The starting design was an antibody Fv modelled against a transcription-repair coupling factor from Bacteroidota, possibly just one domain of that protein. All structures and effects described here came from computation, not from experiment.

Target: MLKTKRRDFIALAGAVIGSAVLVNPLDALAMINPGEKKYVHQVYFWLKSPGNEADKTKLTEGLRTLASIKLIQQIHIGLPAKTERPVIDRSYALSLLLIFNNQKDQEAYQTHPTHLEFVKKYSALWERVQIYDSEDV

Starting design: VH: QVQLQESGGGLVQPRGSLKLSCAASGFTFSRFFMNWVRQAPGKGLEWVARIDEKLKNYATYYADSVRDRFTISRDDSQSMLYLQMNNLKTEDTGIYYCVREAGIGRLEYWGQGTTLTVSS VL: DIQLTQSPSSLAVSAGEKVTMNCKSSQNVLDSYLKMNMLAWYRQKPGQSPKLLIYWGYIQDSGVPDRFTGSGSGTDFTLTISSVQAEDLAVYYCKQGLSLSTFGGGTKLEIK

Computed backbone of the complex, before any changes:
């Protein structure tokens, strides 16, 4: 079991706990792969017709199709929360959060056939998107 | 309901100045790139200038043909776009369109245009 | 500056015919982040403001009839009208949005 890879988490300290399968002594929770910083892709969508619930439903259905893309480690599709303060922008219709293992996977996502089909079928529904990309500190 | 209404065009002598305005309504003006595009009589379209939205710090860009003579500006509180045109030349004659950009090369909404004529 | 050359400069066809028109850019217009060609097509009917038809090389804007399709990549792009109608009388412009903005010279379409 242990060969491989990472995830295994390992108790650091190299310590081993009796009944647990050691997740790789080589993990190296301490052995960080310096080329694999997580990459977060956040997108906020404003619709051409913001009061049109059918368009909102249609875009939501399109966003859900992205979940089949294996490159994506986590996906969240949301609505503006009901929080209201001067610093909170609630004007968007839908939000998308994607987490990738690294920047190269986000780049591959951009040309993935499922993503291209999503853009083709649904991009005319929105009048604006705002993207925030970030990587691990 | 997106509406863009240009105004301020007219007849001006060469080397004169004129300021165009565009009143915008039906959308959150501060979130969009705004452009001026012109069209000389009987000719094609020519992009003139762009001003980016608030998150891009209102960066401005100009075609070489108007750089240093034209200044694009905006007032987000009044939802107004402006084009100050100085040292006008006869080749600046044409219809000037106010154009909303969706931020990624989509010039989706165009006004009806205002006409500038530069002649002696 | 990226220059766009459209061809032909004009053409005339009968209603129902298929039309293609071309746009060639002086350099590649692929956006390195979006992986989309920053190439759009606009229609300007006589006396009217331009209207966006196609963006990112091939995507139809809202309300654009299915007979309008965009294709191509790199530096060579095509707008196709699969079955021309009388209302398609217009000048068609391509535009790149990768480096500032540049329009092509236009293709005038007439209906016989």
């Amino acid at each position: 079991m242990l060969k491989t890879k990472r995830r295994d988490f390992i108790a650091l300290a190299g310590a081993v706990i009796g009944s647990a399968v050691l997740v790789n002594p080589l993990d190296a929770l301490a052995m960080i792969n310096p080329g694999e910083k997580k990459y977060v892709h956040q997108v906020y969508f404003w619709l051409k017709s913001p009061g049109n619930e059918a368009d909102k439903t249609k875009l939501t259905e399109g966003l859900r199709t992205l979940a089949s893309i294996k490159l994506i480690q986590q996906i969240h599709i949301g609505l503006p929360a009901k929080t209201e303060r001067p610093v909170i922008d609630r004007s968007y219709a839908l939000s998308l959060l994607l987490i990738f293992n690294n920047q190269k996977d986000q780049e591959a996502y951009q040309t993935h056939p499922t993503h291209l089909e999503f853009v083709k079928k649904y991009s005319a529904l929105w009048e604006r998107v705002q993207i925030y990309d970030s990587e691990d500190v | 309901q997106v509406q863009l209404q240009e105004s301020g065009g007219g007849l001006v002598q060469p080397r004169g100045s004129l300021k165009l305005s565009c009143a915008a309504s039906g959308f959150t003006f501060s979130r969009f790139f705004m452009n001026w595009v012109r069209q000389a009589p009987g000719k094609g379209l020519e992009w003139v200038a762009r001003i980016d939205e608030k998150l891009k710090n209102y960066a401005t860009y100009y075609a070489d043909s108007v750089r240093d003579r034209f200044t694009i500006s905006r007032d987000d509180s009044q939802s107004m776009l402006y084009l100050q045109m100085n040292n006008l030349k006869t080749e600046d004659t044409g219809i000037y369109y106010c154009v909303r950009e969706a931020g990624i090369g989509r010039l989706e909404y165009w006004g009806q245009g205002t006409t500038l004529t530069v002649s002696s | 500056d990226i220059q766009l050359t459209q061809s032909p400069s004009s053409l005339a066809v009968s209603a129902g015919e298929k039309v293609t028109m071309n746009c060639k850019s002086s350099q590649n217009v692929l956006d390195s982040y979006l992986k989309m060609n920053m190439l759009a097509w606009y229609r300007q009917k006589p006396g009217q403001s331009p209207k966006l038809l196609i963006y990112w090389g091939y995507i139809q804007d809202s309300g654009v009839p299915d007979r309008f399709t965009g294709s191509g990549s790199g530096t060579d792009f095509t707008l196709t009208i699969s079955s021309v109608q009388a209302e398609d009388l217009a000048v068609y412009y391509c535009k790149q949005g990768l480096s500032l903005s540049t329009f092509g010279g236009g293709t005038k379409l007439e209906i016989k």

Numbering runs sequentially along each chain and follows no antibody scheme. Antibody residues are marked VH or VL, and unmarked residues belong to the target.

VH sat against a target strand, with VH F32 resting on E127 and R128 and VH R100 forming a salt bridge with E127. VL covered the neighbouring helical surface around V119, K120 and S123, while VL Y33 reached the strand residues H41 and D133. Between the chains, VH E108 and VL D61 both paired with the loop residue K48. Each variant was built on the best design so far, called the parent, and compared with it.

## Variant 1: VH R31G, A102S, G103S and VL L100R

VH R31, in CDR-H1, lay against W46 and R128, formed a salt bridge with D89 and hydrogen-bonded to S91, but it also held its positive charge near that of R128. In CDR-H3, VH A102 only grazed E127, and VH G103 made no lasting contact. Neither did VL L100 in CDR-L3.

Together, the four swaps were predicted to strengthen binding, and the variant became the parent. VH G31 kept only the backbone hydrogen bond to R128, and the salt bridge from VH E53 to R128 disappeared. VH S102 now packed against E127, VH S103 hydrogen-bonded to W126, and VL R100 stayed off the target. Less charge repulsion and a closer CDR-H3 may have outweighed the losses, though no single swap can be credited.

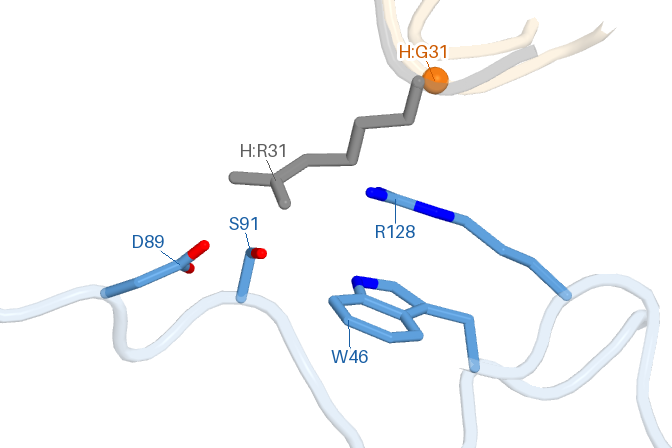
VH R31G beside W46, D89, S91 and R128, with the old side chain in gray, the new one in orange and target residues in blue. These views use one predicted model apiece and draw its polar contacts as dashes; the text counts only contacts that most of the models share.

## Variant 2: VH I104F

VH I104, in CDR-H3, had no persistent contact with the target. Replacing it with phenylalanine was predicted to be beneficial, and the swap was carried forward.

The ring settled on V129, and the adjacent VH S103 gained packing against R128. The longer, flat side chain probably reached a hydrophobic spot on the strand that isoleucine had missed.

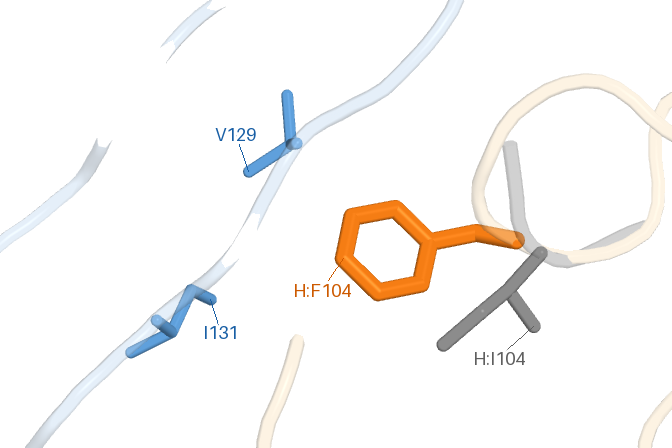
VH I104F with target residues V129 and I131.

## Variant 3: VH S102K

This swap put lysine in place of the small serine that rested against E127. It was predicted to weaken binding greatly and was not kept.

The complex could not be modelled reliably, so there were no new contacts to inspect. Lysine might seem a natural partner for E127, but VH R100 already paired with that glutamate and VH R106 was nearby. Another long, positive side chain may have overcrowded the site.

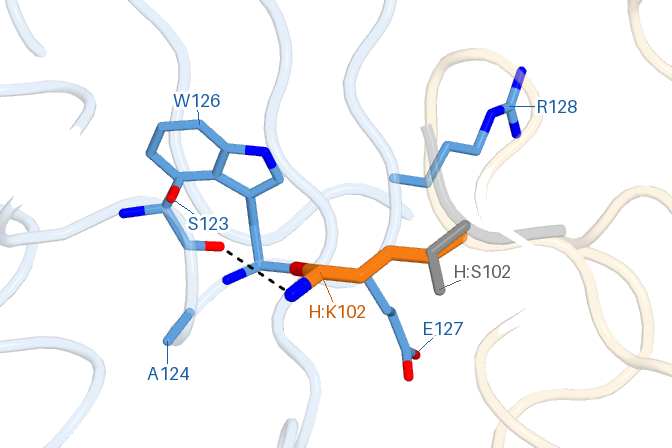
VH S102K with target residues S123, A124, W126, E127 and R128.

## Variant 4: VH L55I and S103V

In the parent, VH L55 of CDR-H2 only brushed R128, Q130 and Y132. VH S103 shared a backbone-to-backbone hydrogen bond with E127, packed against R128 and hydrogen-bonded to the backbone of V129.

The pair was predicted to be deleterious, and the parent stayed. VH I55 packed on Q130, while VH V103 touched the whole stretch from W126 to V129 and kept the bond to E127. Valine has no hydroxyl, however, and the bond to V129 was gone. The extra packing may not have repaid that loss, although VH L55I could also have contributed.

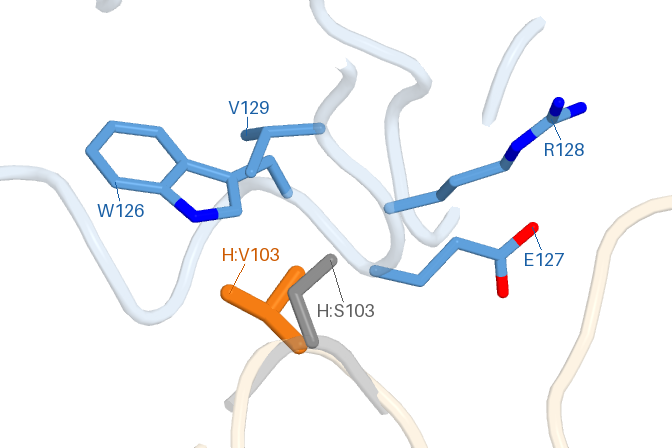
VH S103V with target residues W126, E127, R128 and V129.

## Variant 5: VH R106H and VL D61W

VH R106, in CDR-H3, hydrogen-bonded to the backbones of S123 and W126, despite lying near the like charge of K48. VL D61, in CDR-L2, formed a salt bridge with K48.

A large drop in binding was predicted, and both swaps were discarded. VH H106 had no stable contact, and VL W61 hardly reached K48. The rest of CDR-H3 gained some packing, but VH S102 lost its contact with E127, and VH S103 lost its hold on E127 and R128. With two polar anchors removed at once, this variant could not show which mattered more.

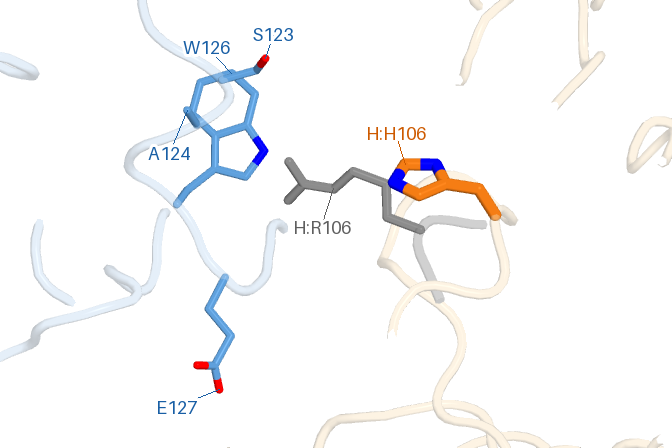
VH R106H with target residues S123, A124, W126 and E127.

## Variant 6: VH R106Y

Here tyrosine alone replaced the arginine that bonded to the S123 and W126 backbones. Binding was predicted to be much weaker, so the parent was retained.

VH Y106 did not engage the target. New packing appeared elsewhere in the loop, including VH F104 on W126, but VH S103 lost its backbone bond to E127 and VH E108 lost its salt bridge to K48. Arginine can offer several hydrogen bonds to backbone carbonyls from the end of a flexible chain, which a rigid ring with one hydroxyl probably could not imitate.

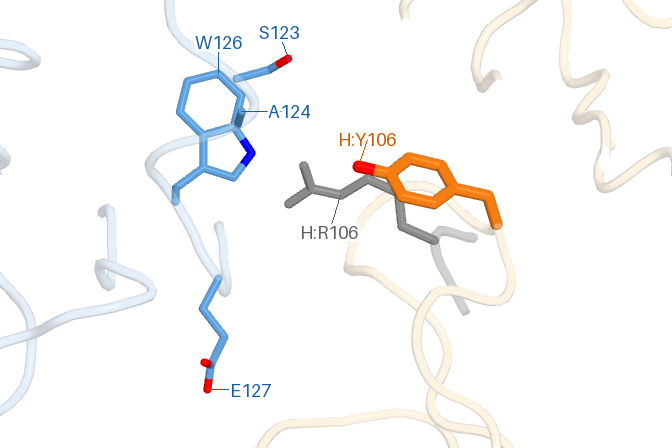
VH R106Y with target residues S123, A124, W126 and E127.

## Variant 7: VH R106H

Histidine again replaced the arginine contacting S123 and W126, this time with VL D61 intact. The single swap was predicted to be strongly deleterious and was dropped.

VH H106 again found no partner, and VH S103 lost its contacts with E127 and R128. This swap was thus enough for a large predicted loss without VL D61W. Any relief from repulsion by K48 apparently counted for less than the arginine's hydrogen bonds, which may also have positioned the loop.

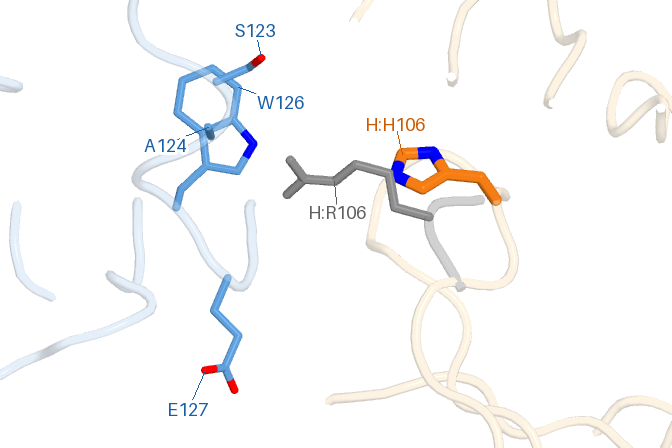
VH R106H with target residues S123, A124, W126 and E127.

## Variant 8: VH F32P, S103A, F104L and VL Y33R

VH F32 packed on E127 and R128, VH S103 bonded to the strand backbone, and VH F104 covered V129. VL Y33, in CDR-L1, hydrogen-bonded to H41 and D133 and also packed against D133.

The combination was predicted to weaken binding sharply and was set aside. No dependable pose emerged. Removing three aromatic rings and the serine hydroxyl plausibly stripped away too much support, but the damage could not be assigned to any one swap.

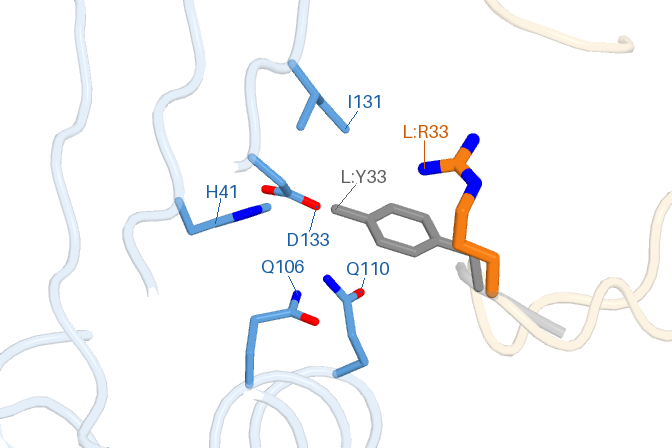
VL Y33R, with the variant laid onto the parent's pose, near target residues H41, Q106, Q110, I131 and D133.

## Variant 9: VH S102R

The serine lying against E127 was exchanged for arginine. This was predicted to be highly deleterious, leaving the parent unchanged.

VH R102 packed on E127 and hydrogen-bonded to the backbones of S123, A124 and W126, close to the positive K48. Meanwhile VH R106 lost its bond to W126, and VL K35 lost its packing on Q110. The new arginine seems to have competed for a site that was already filled. As with lysine, a long, positive residue fitted poorly here, however good its own contacts looked.

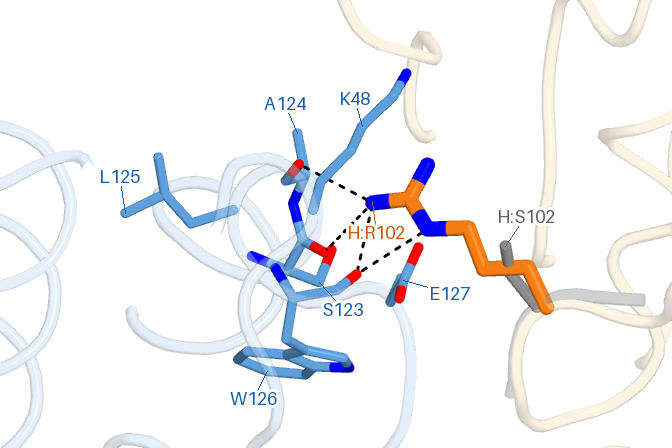
VH S102R with target residues K48, S123, A124, L125, W126 and E127.

## Variant 10: VH S103W

Tryptophan replaced the serine that touched R128 and bonded to the backbones of E127 and V129. The prediction was for far weaker binding, and the swap was rejected.

VH W103 packed on V129 but made neither hydrogen bond, and VL W56 lost its packing on S123. The bulky ring probably kept the loop from lying close enough to pair with the strand.

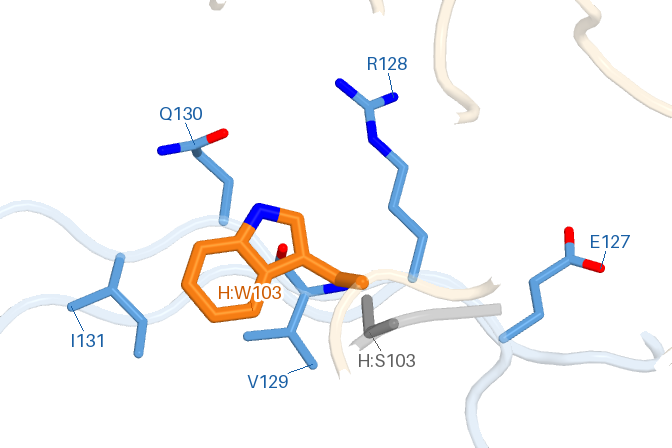
VH S103W with target residues E127, R128, V129, Q130 and I131.

## Variant 11: VH S103T

The same serine, with its bonds to E127 and V129, became threonine. The swap was predicted to be neutral, so the parent kept serine.

VH T103 preserved both hydrogen bonds and packed on R128 and V129, while VH F104 lost its own packing on V129. Threonine resembles valine in shape but has a hydroxyl, which supports the idea that this position benefits from a small hydrogen-bonding side chain.

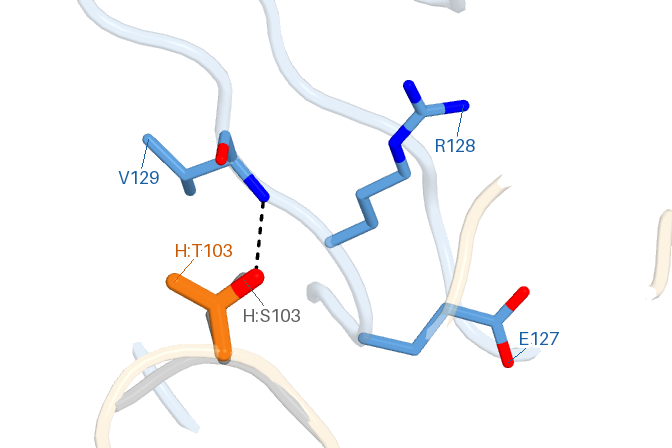
VH S103T with target residues E127, R128 and V129.

## Variant 12: VH R100Q, S103T and VL Y58S, I59T

VH R100 supplied the salt bridge to E127, and VH S103 bonded to the strand. In CDR-L2, VL Y58 lay against K120, and VL I59 against both V119 and K120.

These swaps were predicted to weaken binding severely, and none was adopted. The model gave no trustworthy placement of the antibody. Since VH S103T had been neutral alone, the likelier causes were the lost charge, the reduced nonpolar cover over the helix, or both.

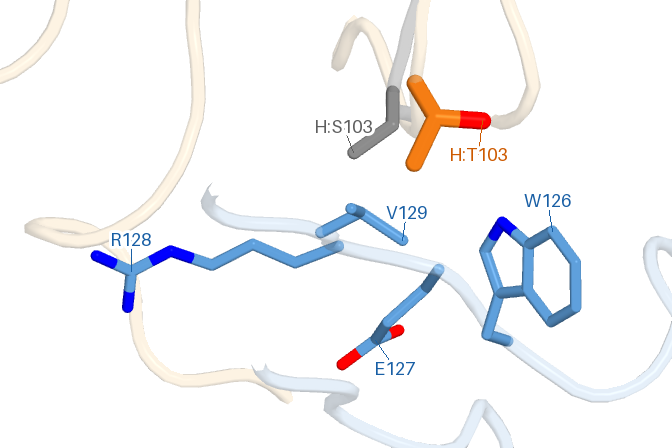
VH S103T, with the variant superimposed on the parent's pose, near target residues W126, E127, R128 and V129.

## Variant 13: VL Y33H

Histidine was tried in place of the tyrosine that hydrogen-bonded to H41 and D133. Although both residues are aromatic and polar, the swap was predicted to be very deleterious and was not retained.

VL H33 lost both partners and merely skimmed Q110. The shorter side chain probably could not put a polar group where the tyrosine hydroxyl had been.

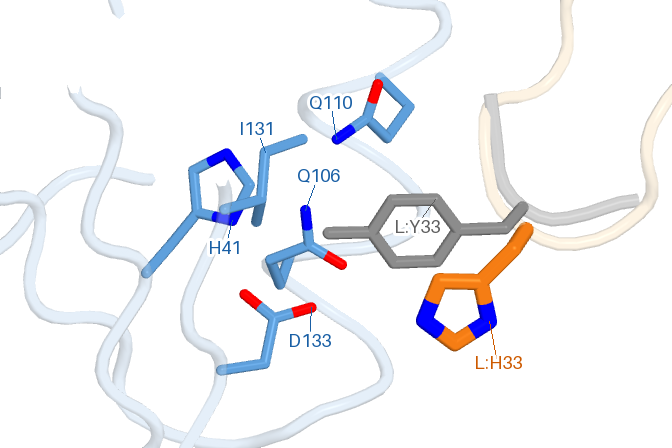
VL Y33H with target residues H41, Q106, Q110, I131 and D133.

## Variant 14: VH R100K and F104W

VH R100 formed the salt bridge with E127, and VH F104 rested on V129. Changing both was predicted to strengthen binding, and this variant became the new parent.

VH K100 maintained the salt bridge, while VH W104 spanned V129 and I131. These two side chains point from the same face of the strand, offering a hydrophobic patch that suits a broad ring. That wider coverage is a plausible source of the gain, but the swaps were not tested separately.

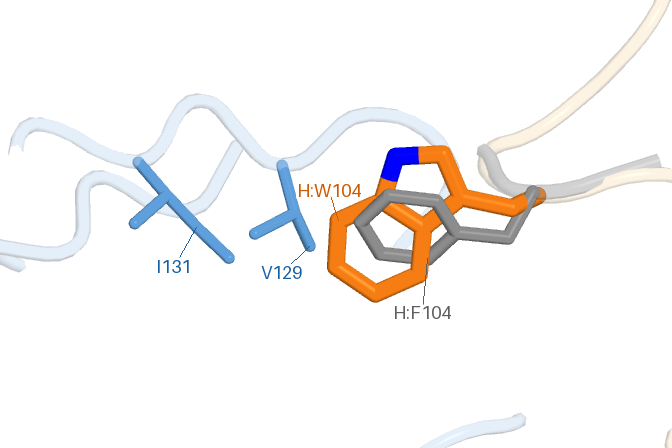
VH F104W with target residues V129 and I131.

## Variant 15: VL Y58F

This swap removed the hydroxyl from the tyrosine lying against K120. Its predicted effect was neutral, and tyrosine stayed.

VL F58 packed on K120 just as before. The contact seemed to depend on the ring meeting the lysine's hydrocarbon stem, with little help from the hydroxyl.

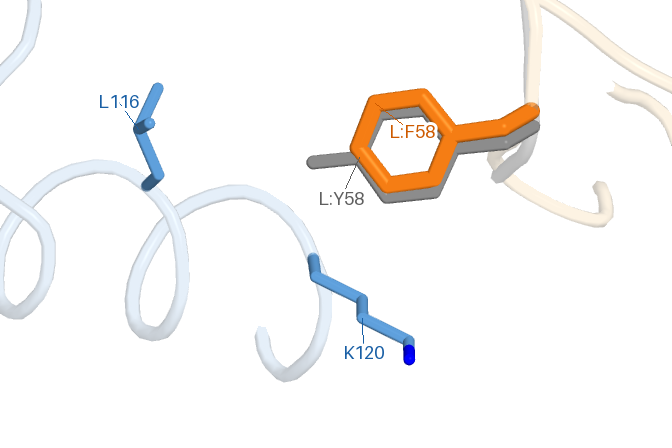
VL Y58F with target residues L116 and K120.

## Variant 16: VL Y33R

Arginine replaced the tyrosine bonded to H41 and D133, now with no accompanying swaps. It was predicted to weaken binding substantially and was discarded.

VL R33 made only glancing contact with D133 and formed no salt bridge, though VL W56 gained packing on W126. Taken with the histidine result, this suggested that the site depended on tyrosine's particular length and shape, for which an opposite charge was no substitute.

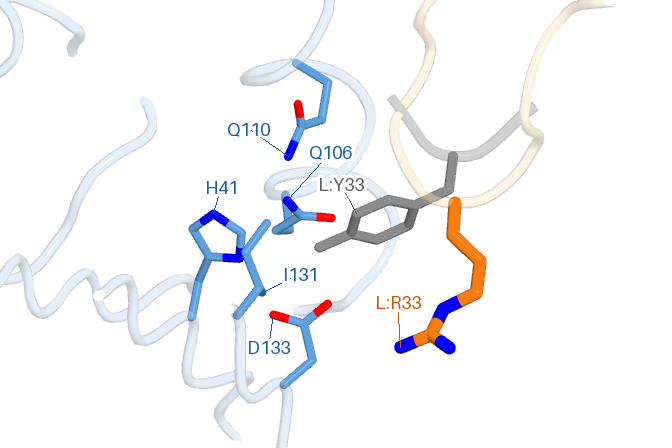
VL Y33R with target residues H41, Q106, Q110, I131 and D133.

## Variant 17: VH S103T

Threonine was tried again, now beside VH W104, where the serine bonded to the E127 and V129 backbones and packed on R128 and V129. The swap was once more predicted to be neutral, and the parent stood.

VH T103 reproduced all of those contacts, so its extra methyl group appeared to be tolerated without adding anything.

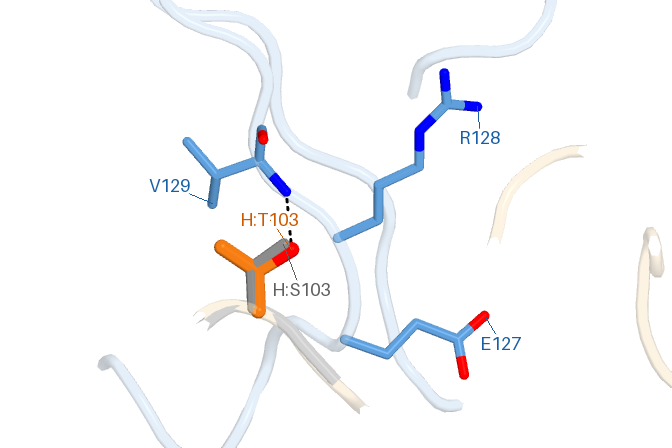
VH S103T with target residues E127, R128 and V129.

## The resulting design

Variant 14 was the best design overall. It carried VH R31G, R100K, A102S, G103S and I104W, together with VL L100R. Its interface was modelled with confidence, and it was predicted to bind far more strongly than the starting design.

Final design: VH: QVQLQESGGGLVQPRGSLKLSCAASGFTFSGFFMNWVRQAPGKGLEWVARIDEKLKNYATYYADSVRDRFTISRDDSQSMLYLQMNNLKTEDTGIYYCVKESSWGRLEYWGQGTTLTVSS VL: DIQLTQSPSSLAVSAGEKVTMNCKSSQNVLDSYLKMNMLAWYRQKPGQSPKLLIYWGYIQDSGVPDRFTGSGSGTDFTLTISSVQAEDLAVYYCKQGLSRSTFGGGTKLEIK

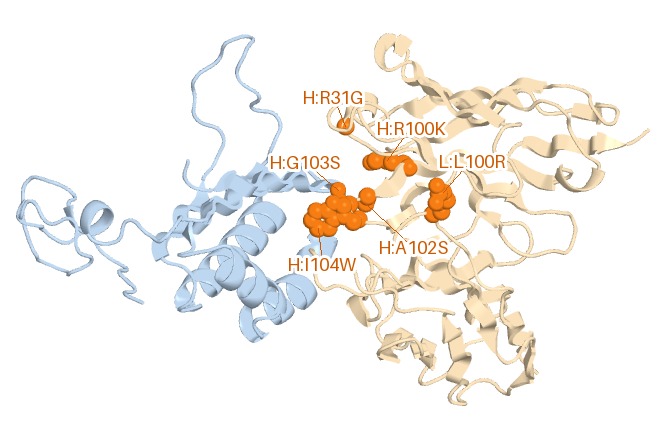
The whole final complex, with the target in pale blue, the antibody in pale orange and the side chains that differ from the start as orange spheres.

## What the target wants from a binder

The predictions favored a CDR-H3 lying closely along the strand from E127 to I131. That meant a positive residue at VH 100 to pair with E127, a small one at VH 102, serine or threonine at VH 103 to bond to the backbone, and a large aromatic at VH 104 over V129 and I131. They also favored arginine at VH 106 for the S123 and W126 backbones, and tyrosine at VL 33 for H41 and D133.

Either tyrosine or phenylalanine served at VL 58 against K120. The best design also retained VH F32 on the strand, VL I59 on the helix, and VH E108 and VL D61 around K48, though none was tested alone.

The predictions argued against long, positive side chains at VH 102, bulk or loss of the hydroxyl at VH 103, and the replacements tried at VH 106 and VL 33. Added contacts tended to help when they reached uncovered surface and left the existing backbone hydrogen bonds in place.